Student: The target is the tellurite resistance protein TehB from Burkholderiales, or possibly one domain of it: MTCSPHPAAVTAAPSAWVQRFAHLLPPGAQVLDLACGSGRHARWLAAQGHAVTGVDRDAHALAALPPEVDTLVADLENAPWPLPDRHFDAVVVTNYLWRPLWPQVLASIRPGGVLLYETFAQGNAAYGKPSRPDFLLAPGELLQVCAGWTVVAYEHGLLRQPERVVQRVAAIAPGLTASPPVALSA

The starting design is a 68-residue minibinder: MEYTEKYYAPTTNGDLLLVLARPLDDEEDSGSAQLYIRDVYRYNPETDEFDFAFSFIAYAGDTFVFDD

The two are predicted to dock like this:
Amino acid sequence: MTCSPHPAAVTAAPSAWVQRFAHLLPPGAQVLDLACGSGRHARWLAAQGHAVTGVDRDAHALAALPPEVDTLVADLENAPWPLPDRHFDAVVVTNYLWRPLWPQVLASIRPGGVLLYETFAQGNAAYGKPSRPDFLLAPGELLQVCAGWTVVAYEHGLLRQPERVVQRVAAIAPGLTASPPVALSA
Amino acid sequence: MEYTEKYYAPTTNGDLLLVLARPLDDEEDSGSAQLYIRDVYRYNPETDEFDFAFSFIAYAGDTFVFDD
Repeated sequence: MTCSPHPAAVTAAPSAWVQRFAHLLPPGAQVLDLACGSGRHARWLAAQGHAVTGVDRDAHALAALPPEVDTLVADLENAPWPLPDRHFDAVVVTNYLWRPLWPQVLASIRPGGVLLYETFAQGNAAYGKPSRPDFLLAPGELLQVCAGWTVVAYEHGLLRQPERVVQRVAAIAPGLTASPPVALSA
Repeated sequence: MEYTEKYYAPTTNGDLLLVLARPLDDEEDSGSAQLYIRDVYRYNPETDEFDFAFSFIAYAGDTFVFDD
């Protein structure tokens, strides 16, 4: 039985950061959307022709994703890394921070592969949740995490509508050969 | 109830919405993944007021397309 739609249907939008830097991905890239929630990025990237795997603890959220998105229900915080033998052309992480995952996230990206990471950062407690320091990136933290990577772009600051403080990076893993220049815009 | 988000958004048909949101609960027990309840009001040009339209639950910091 389908319910009548609300007066407005509501769809979560992909982040402007992911949209801005998606051109860094090769055509048909293998992408991990980590802690994907309802899969706003997985859905968007799959529509661009990428092969996306969405991982989240919430099986109900994953069930709403289209069948072309490969889904995996996993507890990223209280269980072993769920993808130990998988490697990706890109990993997308938004609005999620669990620092013990850092080594596995970085190791899952192929040489020359892309990290797109965006989450709440120091300063956000004045605007809402998350407000605990252990769920807020420290200034420069993503730059430190990406040491040795090519940082295409990095920001820490206030976004509006809604007001929130985020830190975000677009970075490319070191490759086996010299990297060509990357385009800053599509 | 104390809202921490307030912003205006259009619908795809051009109506004006006011979005007010607050955390669903006070607990922060998982890697920044916080749920917010959002109360949405639609502008009524006949009364010059925002009338309550609907509510939904979604993650902190997400933005939305409101399709009508």

How does it sit?

Tutor: Every structure and outcome here is computed, not measured. The binder's last strand pairs with the target's A9–A13 stretch, while binder F54, F56, F64 and F66 gather around target V10. Binder E28 reaches from a loop to target K129–R132, and binder D62 forms a salt bridge with target R40.

Student: Would the binder variant D62→A bind less well than this working design?

Tutor: Yes, far less well, the predictions say. Alanine gives up the salt bridge to target R40 and a hydrogen bond to target N95, so the carboxylate probably anchors this loop.

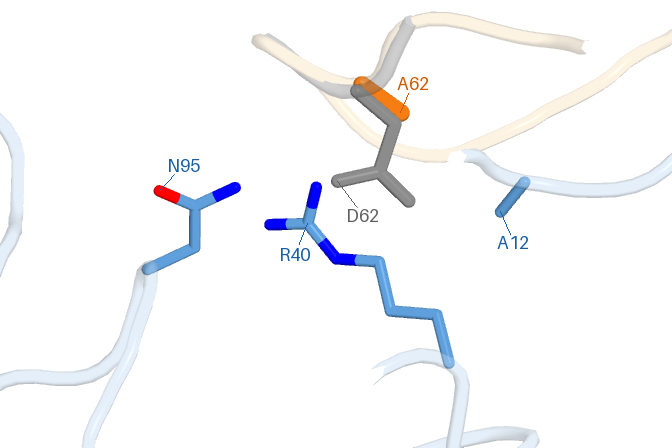
D62→A near target A12, R40 and N95, with the old side chain gray, the new orange and target residues blue. In every panel, a dashed line is a polar contact in that particular model; the text follows the consensus of the predictions, so the two can differ.

Student: Is binding gained or reduced with F64→R?

Tutor: Sharply reduced in the model, with no reliable placement. Phenylalanine lies against target V10, T11 and A12, a largely nonpolar patch that probably suits a charge poorly.

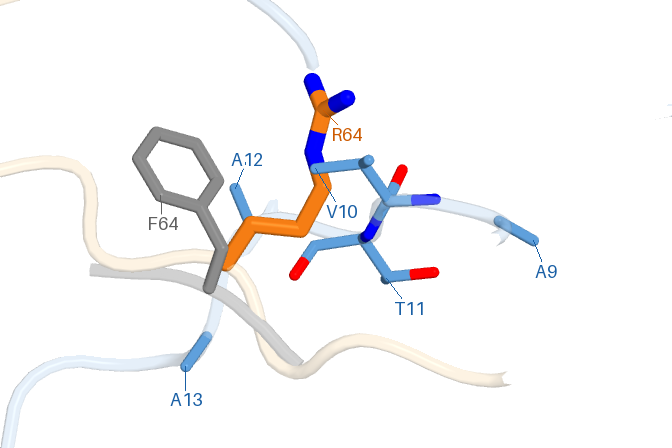
F64→R overlaid on the earlier pose, beside target A9–A13.

Student: Summarise the consequence of E28→S + Y59→M + D68→E.

Tutor: Much weaker predicted binding, and no dependable pose. Serine is probably too short to reproduce E28's hydrogen bonds to target S131 and R132, but Y59's contact with target G37 is also at stake, so the cause stays open.

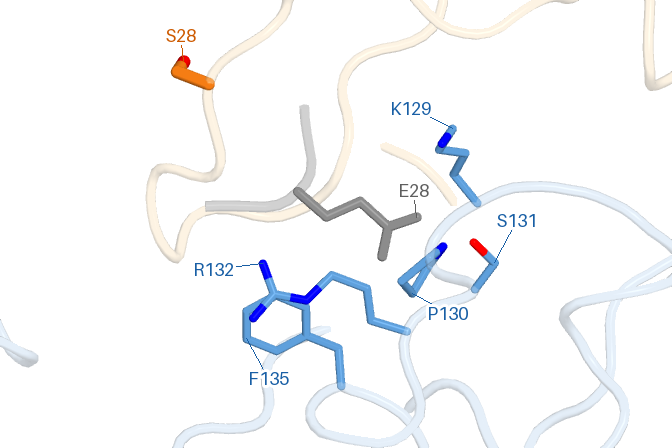
E28→S overlaid on the earlier pose, near target K129–R132 and F135.

Student: How does F54→V alter the interaction?

Tutor: The modelled interaction is diminished. Phenylalanine covers target A8 and V10, whereas valine meets only target P7, suggesting it lacks the necessary reach.

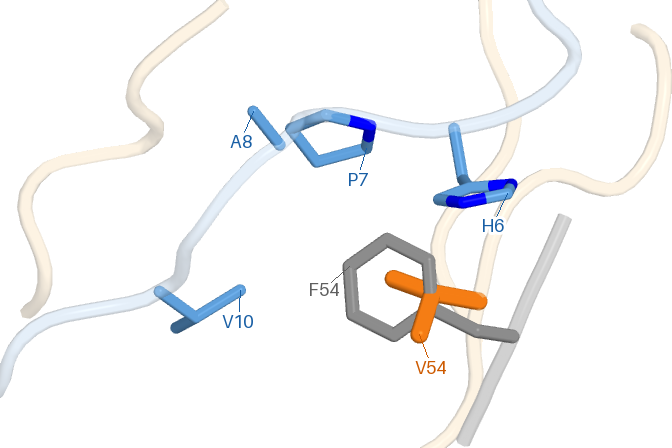
F54→V with target H6, P7, A8 and V10.

Student: What does S32→L do to affinity?

Tutor: It lowers predicted affinity greatly, leaving the pose uncertain. Serine rests against target Y96; branched leucine may fit badly in this loop conformation.

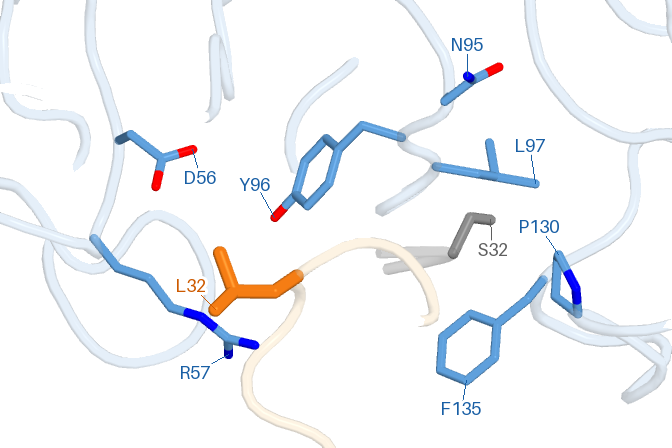
S32→L overlaid on the earlier pose, among target residues including R57, N95 and Y96.

Student: Would F64→W bind less well than the working design?

Tutor: Yes, far less well, by prediction. Tryptophan still touches target V10, T11 and A12, but binder F54 leaves target A8 and new bonds form elsewhere. The larger ring may displace its neighbours, though the contacts hardly explain so steep a fall.

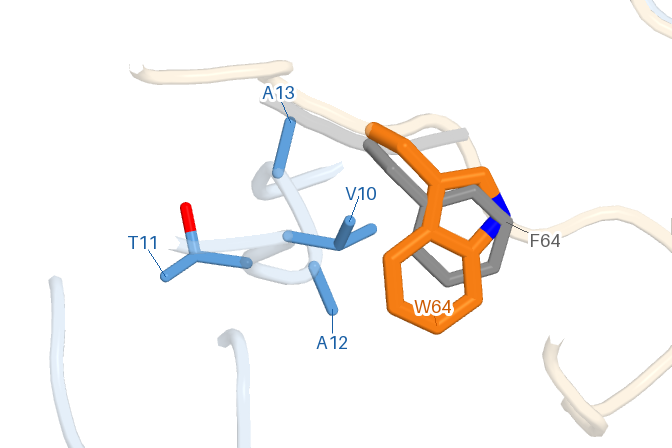
F64→W against target V10–A13.

Student: Is binding gained or reduced with Y7→F + G31→I + R42→H?

Tutor: Heavily reduced, as computed. Binder F7 keeps tyrosine's contacts, I31 adds packing against target E77, W98 and F135, and H42 bonds to the backbone of target P5. Binder F54 loses target A8, but no single mutation can be blamed.

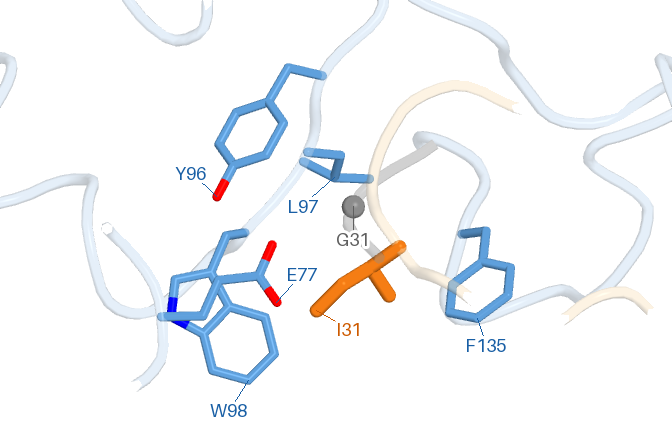
G31→I near target E77, Y96–W98 and F135.

Student: Summarise the effect of A60→Q.

Tutor: Reduced binding is predicted. Glutamine keeps alanine's contacts with target N95 and F120 and bonds to the backbone of target K129. Binder P23, Q34 and Y36 lose their contacts with that lysine, so the longer side chain may crowd them out.

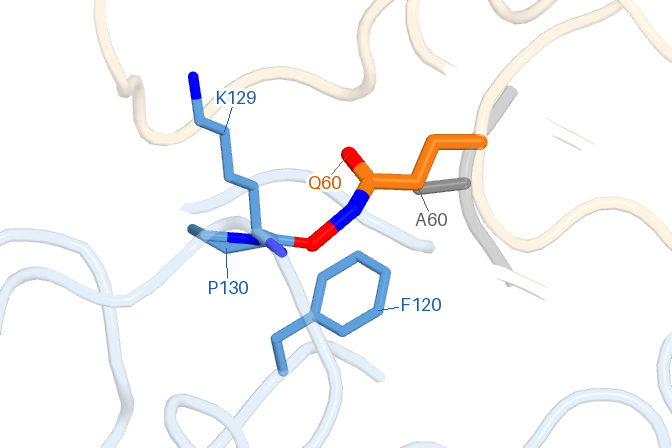
A60→Q with target F120, K129 and P130.

Student: How does F66→V change the interaction?

Tutor: It is severely diminished in the model, with no trustworthy pose. As at binder position 54, valine probably cannot replace a ring covering target V10.

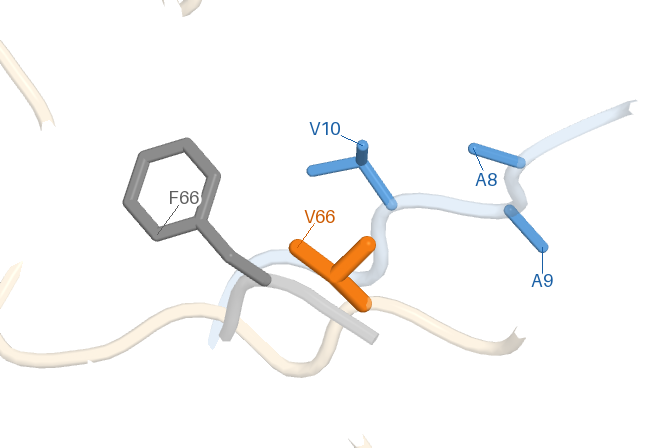
F66→V overlaid on the earlier pose, beside target A8–V10.

Student: What does G31→N do to affinity?

Tutor: It lowers the expected affinity. Glycine only grazes the target, while asparagine bonds to target E77 and L97 and touches target F135. Binder P23 and F54 lose contacts, however, and the new bonds may not repay the cost of shedding water.

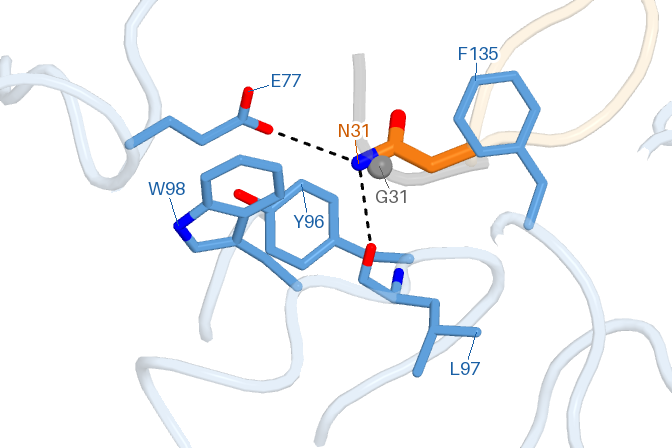
G31→N near target E77, Y96–W98 and F135.

Student: Would E28→K + A60→N + D68→S bind less well?

Tutor: Yes, it is predicted to. Lysine trades glutamate's network across target K129–R132 and F135 for a backbone bond to K129. Binder N60 loses its bond to target N95, and S68 remains peripheral. The lost network is a plausible cause, but is not isolated.

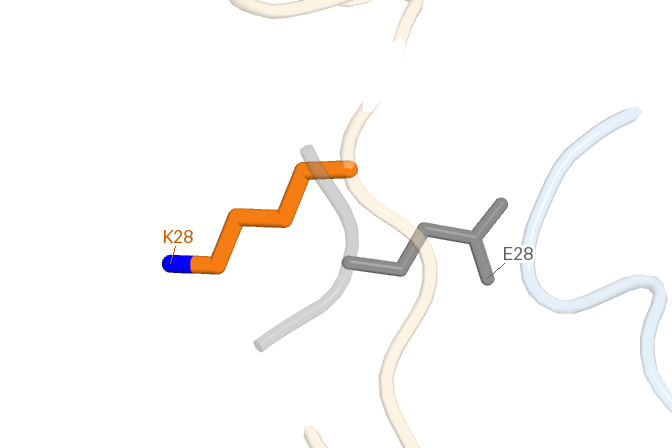
E28→K with the old binder overlaid on the new pose, and no target residue near enough to draw.

Student: Is binding gained or reduced with D25→E?

Tutor: Reduced, in the prediction. Aspartate merely brushes target K129, and glutamate makes no lasting contact. Binder S32 and F54 lose target Y96 and A8 respectively, hinting at an indirect shift.

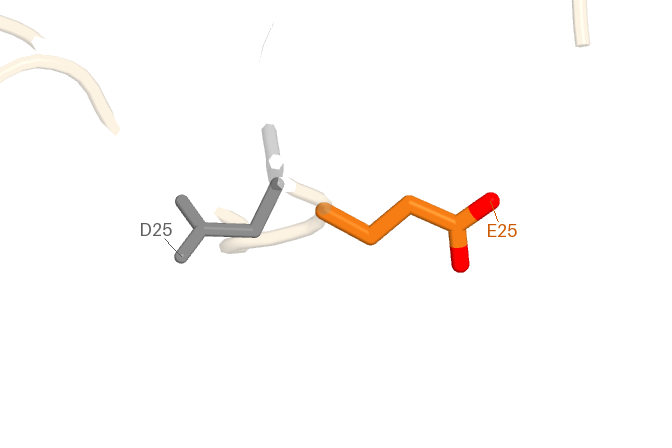
D25→E, with no target residue near enough to draw.

Student: Summarise the consequence of G31→P.

Tutor: Enhanced binding is predicted, so this becomes the working design. Proline nestles against target E77, Y96, W98 and F135, and its backbone bonds to target L97. Binder A33 gains a backbone bond to target N95, while binder S32 eases off target Y96. Since asparagine also added contacts here, proline's advantage may be a nonpolar ring that stiffens the loop.

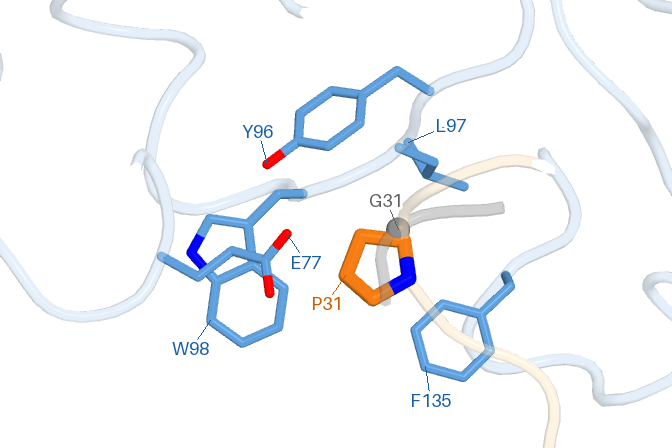
G31→P near target E77, Y96–W98 and F135.

Student: How does adding E27→K + D29→E + S32→Y alter the interaction?

Tutor: The computed interaction is enhanced, and all three mutations carry forward. In the proline design, binder D29 already holds the bonds to target S131 and R132 that E28 originally made. E29 keeps them and adds a salt bridge to target K129. Binder Y32 packs against target A35, R57, E77 and Y96 and bonds to E77, while binder K27 makes no stable contact. Positions 29 and 32 look responsible, but neither change is tested alone.

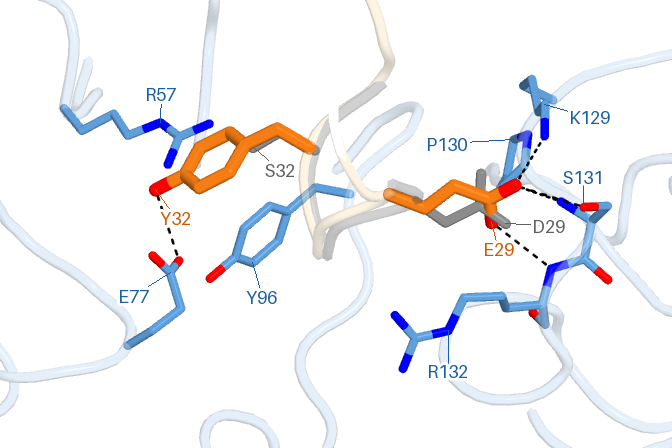
D29→E + S32→Y with target R57, E77, Y96 and K129–R132.

Student: What does E5→R do to this working design's affinity?

Tutor: It lowers the predicted affinity. The side chain leaves target P162 for target Y127, and binder G61 loses its bond to target R164. The new contact apparently fails to compensate.

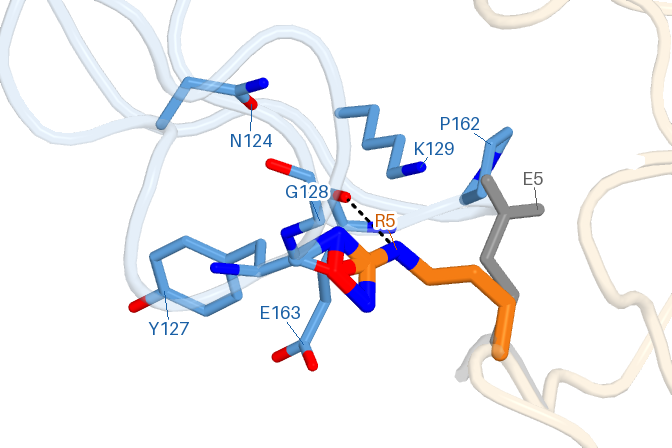
E5→R among target residues including Y127, K129 and P162.

Student: Would A60→V + G61→Y + T63→R bind less well?

Tutor: Yes, far less well in the model, with no convincing placement. Binder G61 and T63 use their backbones to bond to target R164 and A13. Added bulk could distort this loop, though the mutations cannot be separated.

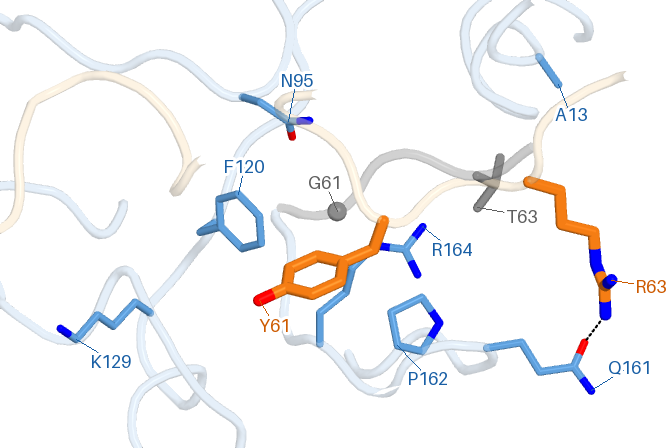
G61→Y + T63→R overlaid near target residues including A13, P162 and R164.

Student: Is binding gained or reduced with T4→D + A60→L + F64→Y?

Tutor: Greatly reduced, by prediction. Binder D4 has no steady contact, and Y64 keeps phenylalanine's partners. L60 presses on target F120 and K129, while binder Q34 and Y36 lose that lysine. This echoes A60→Q, but the other mutations may contribute.

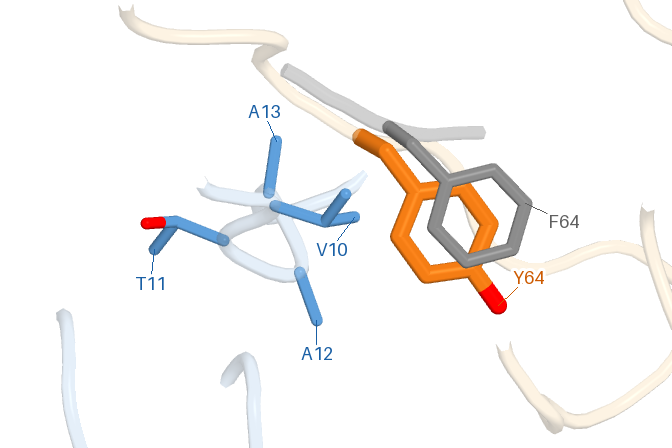
F64→Y against target V10–A13.

Student: Summarise the effect of E29→F + F64→L + V65→S.

Tutor: Much reduced predicted binding, without a credible pose. The mutations remove the carboxylate facing target K129–R132, the ring over target V10, and a strand-favoring valine paired with target T11. Any of these could matter.

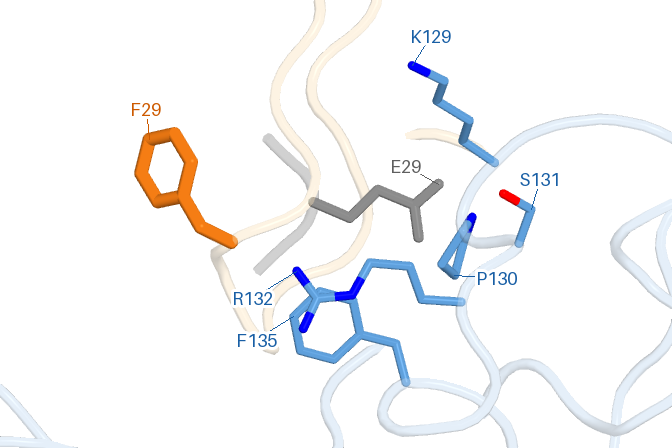
E29→F near target K129–R132 and F135.

Student: Which design is best overall?

Tutor: The one carrying E27→K + D29→E + G31→P + S32→Y, predicted to bind far better than the start, with a confidently modelled interface: MEYTEKYYAPTTNGDLLLVLARPLDDKEESPYAQLYIRDVYRYNPETDEFDFAFSFIAYAGDTFVFDD

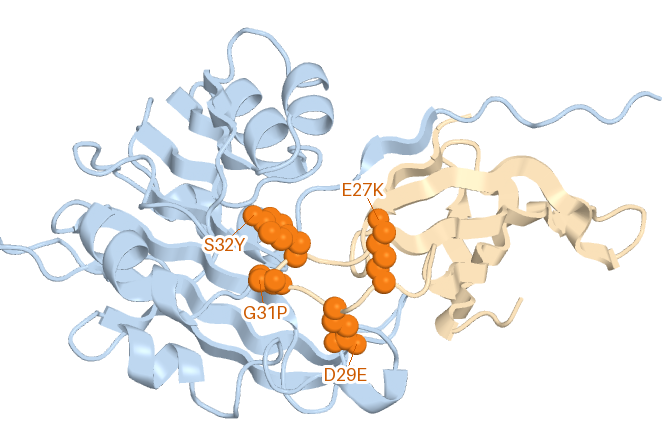
The final complex, target pale blue and binder pale orange, with side chains that differ from the start as orange spheres.

Student: So what does this target want?

Tutor: The predictions favor a binder strand paired with target A9–A13, with phenylalanines at binder positions 54, 64 and 66 covering target V10. They favor acidic side chains at binder 62, facing target R40, and at binder 29, facing target K129–R132. Proline suits binder 31, beside target Y96 and W98, and the best design follows it with a tyrosine reaching target R57 and E77.

They favor keeping binder E5 and leaving A60 small, so that binder Q34 and Y36 can meet target K129. Avoid shrinking the phenylalanines, putting a charge or a larger ring at binder 64, or adding contacts that displace existing ones.